Redesigning an antibody Fv against a Bacillaceae post-transcriptional regulator, mutation by mutation

The target is a post-transcriptional regulator from Bacillaceae, possibly one domain of the full protein. The binder is an antibody Fv, a heavy and a light variable domain. Everything here is computed, not measured: models built the complexes, and the binding effects were predicted by scoring those modelled interfaces.

Target: MTVHLYEKYREDVAVVLSSKLDEFKVFDYDQVSEDDLWNFLLTKKWRKPREDVHIYEIVRDILSVKVSDFISFQTVEHLKGTDWFSDAGASELEELLKK

Starting design: VH: QVQLQQSDAELVKPGASVKISCKASGYTGTDLFIHWVKQKPEQGLEWIGYILPELDYAKYNEKFKGKATLTADKSSSTAYMQLNSLTSEDSAVYFCKMEPQDYWGQGTTLTVSS VL: DIVMTQSQKFMSTSLGNRVSVTCKASQNIRKHVAWFQQKPGQSPKTLIYSASKRYSGVPDRFTGSGSGTDFTLTINNVQSEDLAEYFCQQDYGLTNTFGGGTKLEIK

Numbering runs sequentially along each chain, not by an antibody scheme. H: and L: mark binder residues; residues without a prefix belong to the target.

In the starting model, the heavy chain covers a mostly helical, greasy patch. H:Phe33 sits against Ile55, Tyr56 and Val59, H:Leu52 against Val59, and H:Leu55 among Val15, Val16 and Ser19. H:Asp31 forms a salt bridge with Arg60, and H:Lys59 forms one with Asp12. H:Glu99 and H:Pro100 touch Tyr56, and H:Tyr57 touches Val15. The light chain covers a more polar loop: L:His32 hydrogen-bonds to the backbone of Glu51, L:Lys53 pairs with Asp52, and L:Arg30 lies against Glu51 but also near the like-charged Lys8. L:Tyr92 contacts Lys8, partly through its own backbone, and L:Leu94 rests on Asp12. Each design below is compared with the parent, the best design so far.

The first design carries L:S50I/L:L94I. It ranks worse, so the parent stays. In the parent, L:Ser50 only grazes Asp52 and His54, while L:Leu94 lies on Asp12. The model doesn't settle on a placement for the variant, so its new contacts can't be read. One plausible reason is that Ser is small and polar, which suits Asp52 and His54, and Ile is neither.

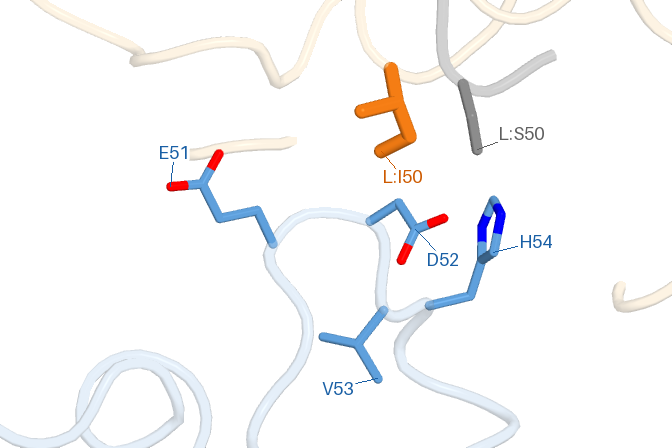
Close-up of L:S50I near target Glu51, Asp52, Val53 and His54, with the old side chain gray, the new one orange and the target's residues blue. Throughout, dashed lines are the polar contacts of just the one model drawn; the description keeps to bonds found in a majority of the models.

Next comes H:P100L/L:L94R. This design is predicted to bind worse than the parent, which is kept. H:Pro100 sits against Tyr56 and L:Leu94 against Asp12; neither replacement gets a dependable position. Arg could in principle attract Asp12, so charge alone doesn't account for the drop. Perhaps the flexible Leu is a poorer fit beside Tyr56 than the rigid Pro, but the pair was tested only together.

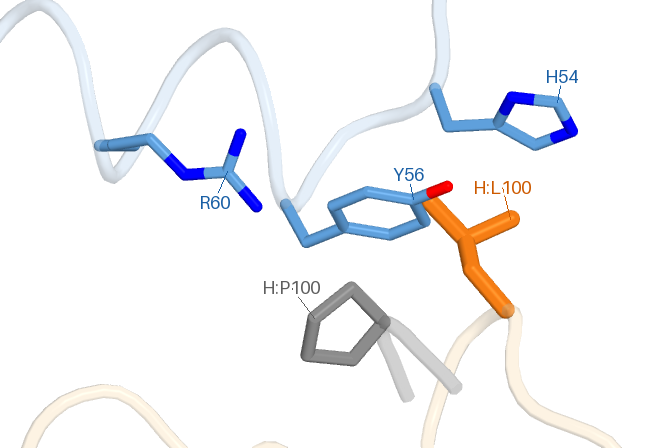
Close-up of H:P100L laid onto the earlier design's pose, with target His54, Tyr56 and Arg60.

The third design combines H:Y27R/L:G93Y, and it ranks worse. The parent is unchanged. H:Tyr27 lightly touches Arg60, and L:Gly93 has no lasting contact with the target. The variant's interface is not modelled reliably. Arg at H:27 would bring a positive charge towards the positive Arg60, a likely source of repulsion, though the bulky Tyr at L:93 could equally be to blame.

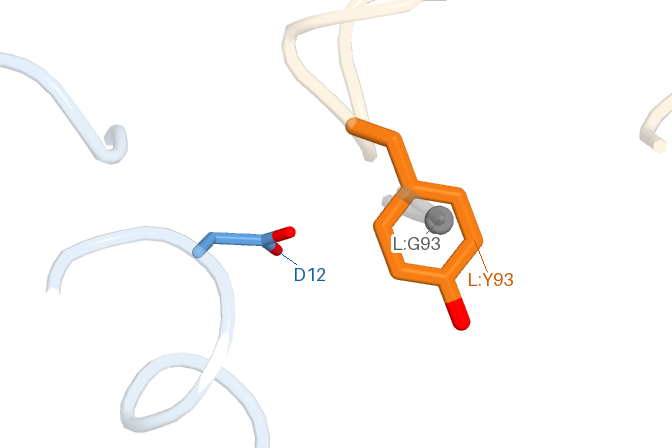
Close-up of L:G93Y near target Asp12.

With H:Y50F/L:S50P, one mutation falls in each chain. The design is predicted to bind worse, and the parent carries on. H:Tyr50 has slight contact with Asp12 and Ile55, and L:Ser50 with Asp52 and His54. No trustworthy new contacts are available. Both mutations remove a hydroxyl group, which may matter beside polar target residues, but the result can't be assigned to either one.

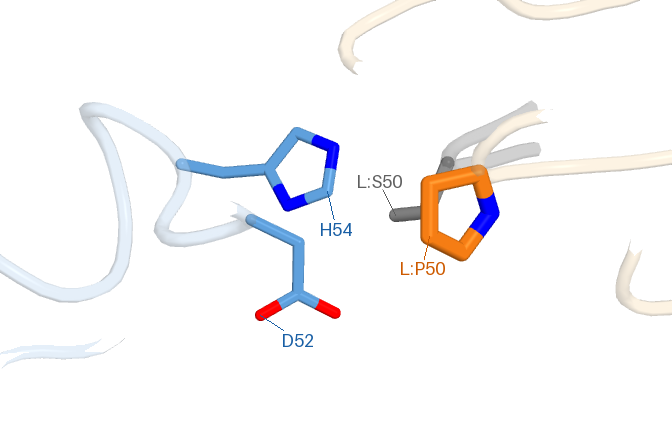
Close-up of L:S50P laid onto the earlier design's pose, with target Asp52 and His54.

L:S50L/L:L94D changes two light-chain positions. It ranks worse than the parent, which stays in place. L:Leu94 had rested on Asp12, so Asp there would set two negative charges near each other, probably an unfavorable arrangement. L:Leu50 also swaps a small polar residue for a larger greasy one. The variant's pose is too uncertain to show which change weighs more.

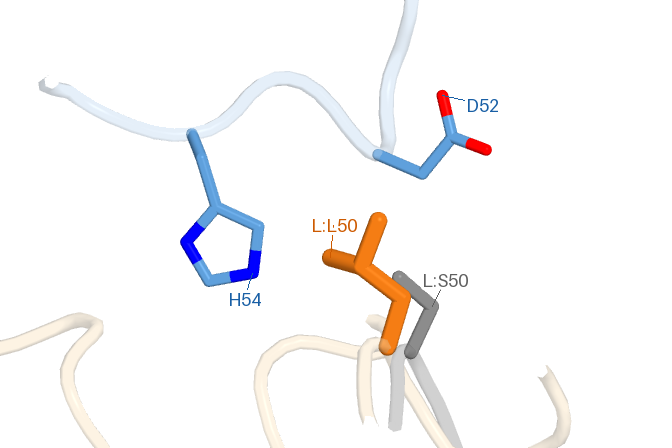
Close-up of L:S50L near target Asp52 and His54.

H:L55V/H:P100N is predicted to bind worse, and the parent is retained. H:Leu55 reaches Val15, Val16 and Ser19, while H:Pro100 meets Tyr56. The model offers no firm placement for either new side chain. Val is shorter than Leu, so it probably fills the greasy patch less well, but the Pro to Asn change may contribute too.

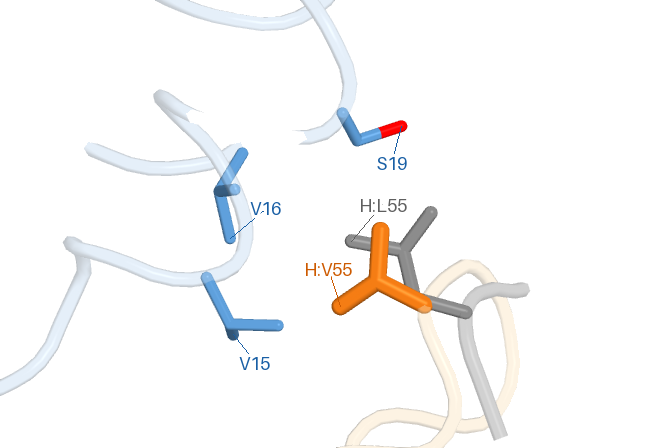
Close-up of H:L55V near target Val15, Val16 and Ser19.

Three mutations arrive together in H:Y27F/H:P100S/L:S50N, and the design ranks worse. It is not carried forward. In the parent, H:Tyr27 brushes Arg60, H:Pro100 sits on Tyr56, and L:Ser50 lies at the edge of Asp52 and His54. The new interface is left unresolved. Ser lacks the rigid ring of Pro, which may loosen the contact with Tyr56, yet nothing here separates the three effects.

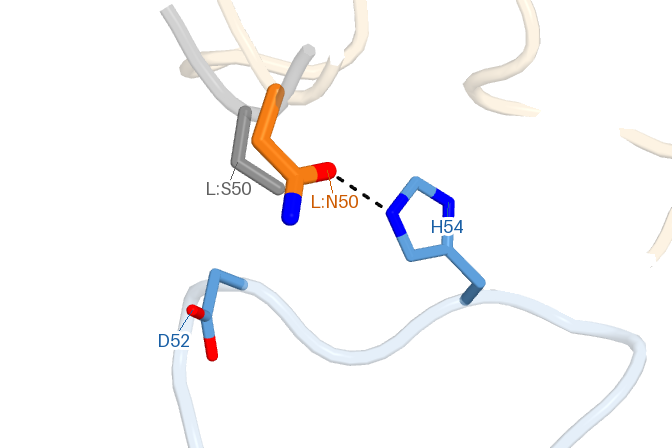
Close-up of L:S50N near target Asp52 and His54.

H:L55R/L:Y92L also ranks worse than the parent, which remains the reference. H:Leu55 had been among Val15, Val16 and Ser19, and L:Tyr92 had contacted Lys8 with both its backbone and its side chain. The variant can't be placed with confidence. A charged Arg probably sits poorly among valines, although the loss of Tyr at L:92 is mixed into the same result.

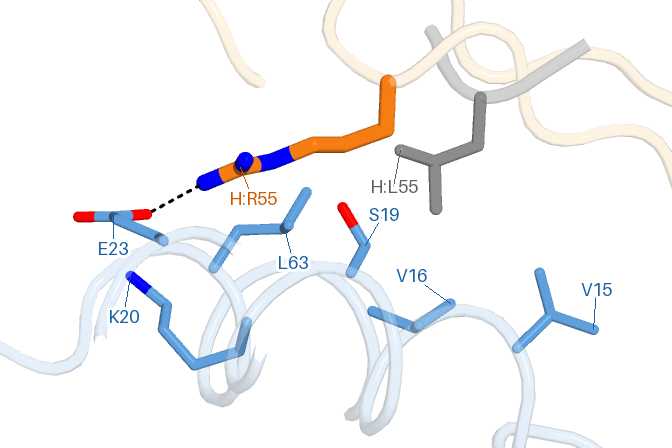
Close-up of H:L55R near target Val15, Val16, Ser19, Lys20, Glu23 and Leu63.

H:F33W/L:R30D/L:S50H touches three contact positions, and the design is predicted to bind worse. The parent holds. H:Phe33 had covered Ile55, Tyr56 and Val59, L:Arg30 had leaned on Glu51, and L:Ser50 had grazed Asp52 and His54. The replacement contacts are not dependable. Asp at L:30 would face the negative Glu51, a likely penalty, but the larger Trp and His may also disturb the fit.

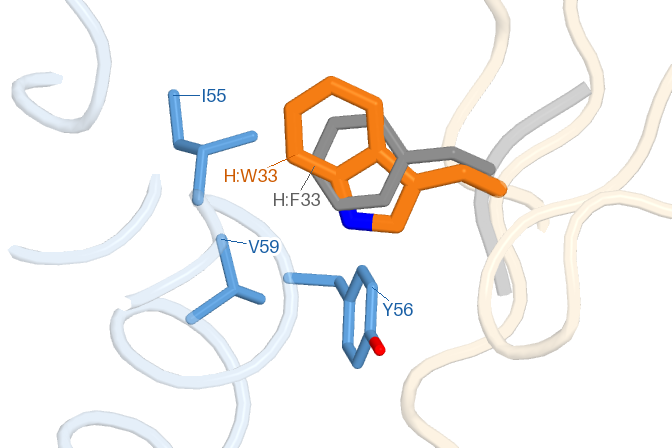
Close-up of H:F33W near target Ile55, Tyr56 and Val59.

H:Y57E/L:Y92L ranks about the same as the parent, so the parent is kept. This time the contacts can be read. H:Glu57 still touches Val15, but L:Leu92 loses the Lys8 contacts and only skims Tyr9. L:Leu94 gains Ile55, while H:Phe33 loses it and H:Lys59 loses its salt bridge with Asp12. These gains and losses may roughly cancel.

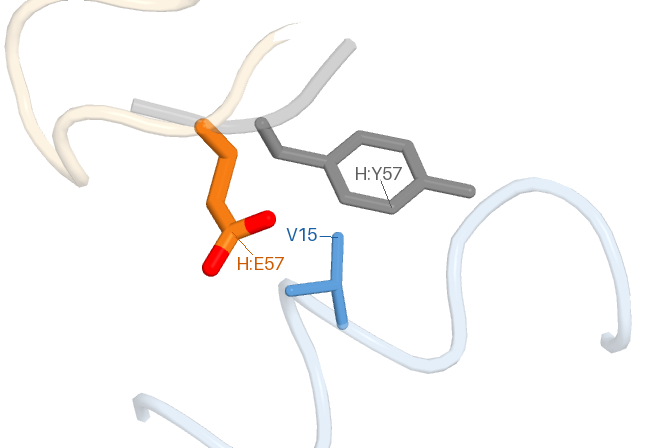
Close-up of H:Y57E near target Val15.

H:Y27M/H:Y50F likewise shows no clear change in predicted binding, and the parent stays. The old tyrosines had only light contacts, H:Tyr27 with Arg60 and H:Tyr50 with Asp12 and Ile55; the new Met and Phe have no steady ones. Elsewhere, H:Leu32 picks up Tyr56 and Arg60, and L:Asp91 picks up His54. In exchange, H:Asp31 loses Arg60, H:Phe33 loses Ile55 and L:Tyr92 loses Lys8. Little direct contact was at stake, which may be why little changes.

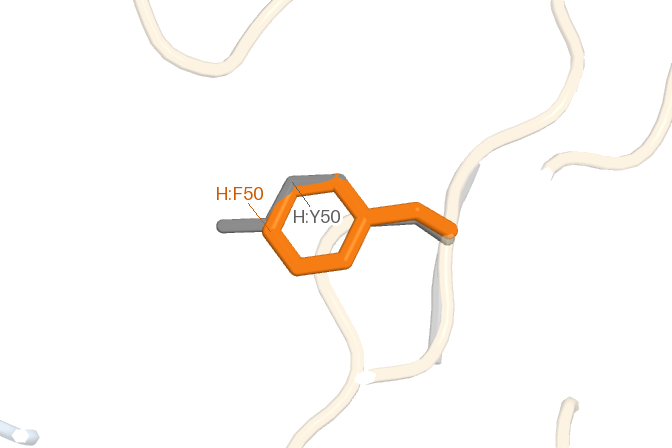
Close-up of H:Y50F, with the old binder laid onto the new pose and no target residue close enough to be drawn.

H:T30E/H:D102S ranks better and becomes the new parent. The contacts don't explain why. Both Thr and Glu at H:30 make only slight contact with Leu63, and H:102 has no steady target contact before or after. The one listed gain, L:Lys53 coming near the like-charged Arg50, would not be expected to help. The benefit belongs to the pair, not to either mutation alone.

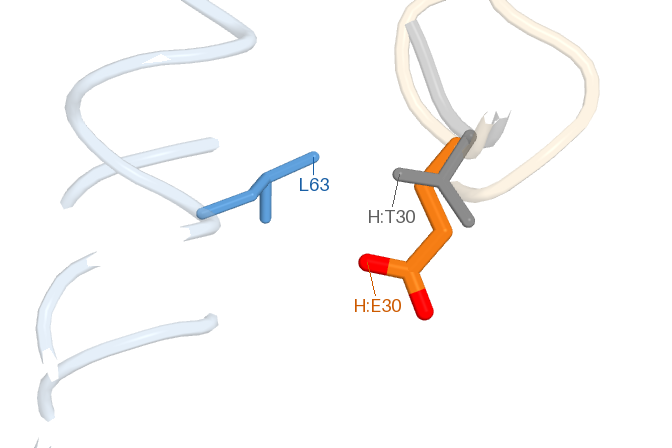
Close-up of H:T30E near target Leu63.

From this parent, L:R30N/L:S50N ranks worse and is dropped. L:Arg30 had lightly touched Leu5 and Glu51; Asn has no steady contact. L:Ser50 had hydrogen-bonded to Asp52 and His54, whereas Asn keeps only the bond to His54. L:Lys53 also moves out of Arg50's reach. The lost Asp52 bond and the lost positive charge near Glu51 may both count.

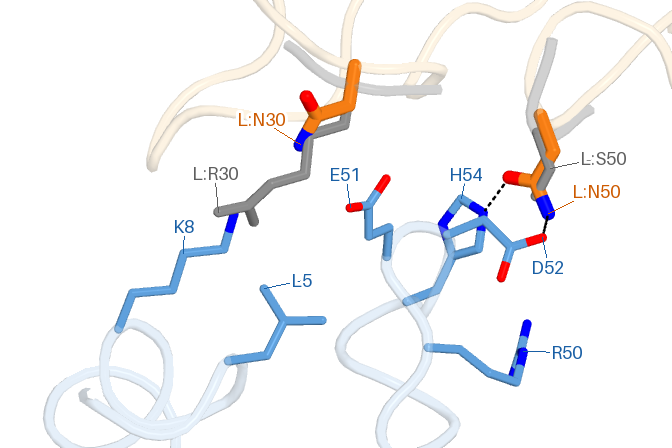
Close-up of L:S50N and L:R30N near target Leu5, Lys8, Arg50, Glu51, Asp52 and His54.

L:R30Q/L:S50G revisits the same two positions and ranks far worse. The parent remains. Gln removes the positive charge near Glu51, and Gly has no side chain with which to replace the hydrogen bonds of L:Ser50 to Asp52 and His54. That could explain a drop, but the modelled pose is unreliable and the two changes are not separated.

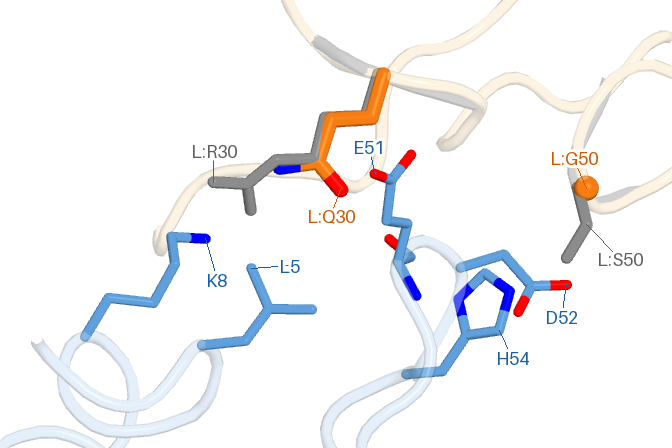
Close-up of L:R30Q and L:S50G laid onto the earlier design's pose, with target Leu5, Lys8, Glu51, Asp52 and His54.

H:Q101L/L:K31L is predicted to bind far better and becomes the parent. L:Lys31 had no steady contact, while L:Leu31 now lies against Asp52. H:101 touches nothing on the target in either form. H:Glu30 gains Leu63 and H:Lys59 gains contact with Asp12, while L:Asp91 loses a hydrogen bond to His54. The added contact surface may help, but it seems modest beside so large a change, and the pair shares the credit.

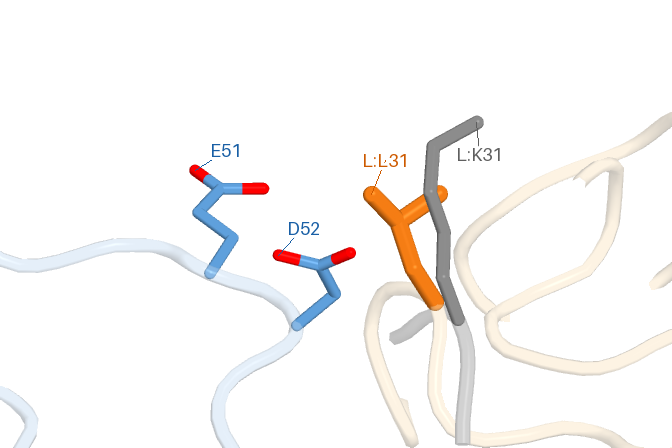
Close-up of L:K31L near target Glu51 and Asp52.

H:D31E/H:E54Y/H:L55F ranks better again and is carried forward. H:Asp31 had touched Tyr56 and Arg60; H:Glu31 touches Val59 and Arg60 and forms a salt bridge with Arg60. H:Phe55 keeps Val15, Val16 and Ser19 and adds Leu63, as its larger side chain might allow. H:54 has no steady contact before or after. L:Arg30 gains Glu51, while H:Glu30 loses Leu63, H:Leu52 loses Val59 and L:Ser50 loses its hydrogen bond to Asp52. No single mutation can claim the gain.

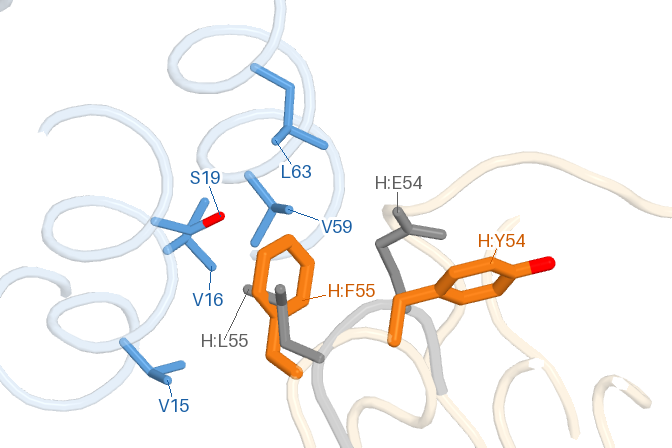
Close-up of H:L55F and H:E54Y near target Val15, Val16, Ser19, Val59 and Leu63.

That last design is the best overall, ranking far better than the start, and the model places its interface with confidence.

Final design: VH: QVQLQQSDAELVKPGASVKISCKASGYTGEELFIHWVKQKPEQGLEWIGYILPYFDYAKYNEKFKGKATLTADKSSSTAYMQLNSLTSEDSAVYFCKMEPLSYWGQGTTLTVSS VL: DIVMTQSQKFMSTSLGNRVSVTCKASQNIRLHVAWFQQKPGQSPKTLIYSASKRYSGVPDRFTGSGSGTDFTLTINNVQSEDLAEYFCQQDYGLTNTFGGGTKLEIK

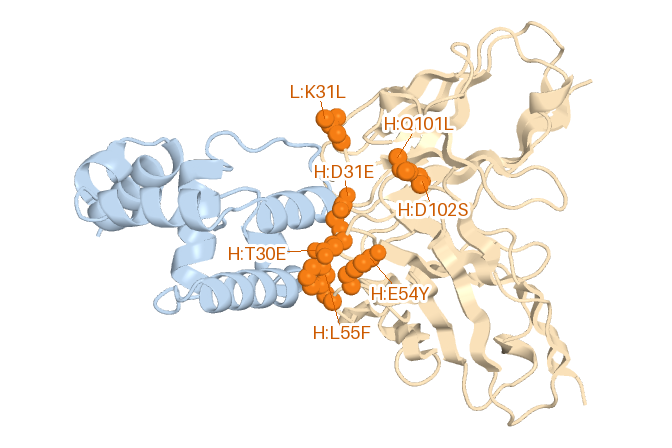
The whole final complex, with the target pale blue, the binder pale orange and the side chains that differ from the start shown as orange spheres.

What does this target want from a binder? On the heavy chain, the predictions favor a large greasy side chain at H:55 against Val15, Val16, Ser19 and Leu63: Phe appears in a better design, Val and Arg in worse ones. Phe at H:33 is worth keeping over Ile55, Tyr56 and Val59, since the one design with Trp there ranks worse. An acid at H:31 suits Arg60, and Lys at H:59 suits Asp12, though Lys was never varied. Pro at H:100 looks like the safe choice beside Tyr56, as the designs with Leu, Asn or Ser all rank worse.

On the light chain, keep the small, polar Ser at L:50 near Asp52 and His54; every design that replaces it ranks worse. Keep Arg at L:30 near Glu51, although each replacement there came with a change at L:50. Leu at L:31 adds contact with Asp52 in a far better design, and Leu at L:94 outranks the designs with Ile, Arg or Asp. L:His32 and L:Lys53 also hold the Glu51 and Asp52 loop in the model, but neither was tested.

Avoid charge among the valines, acids facing Asp12 or Glu51, and bulk at L:50. H:27, H:50, H:57 and L:92 seem more tolerant, since some changes there leave the ranking about level. These mutations were always made in groups, so each lesson is a lead to test one mutation at a time, not a settled rule.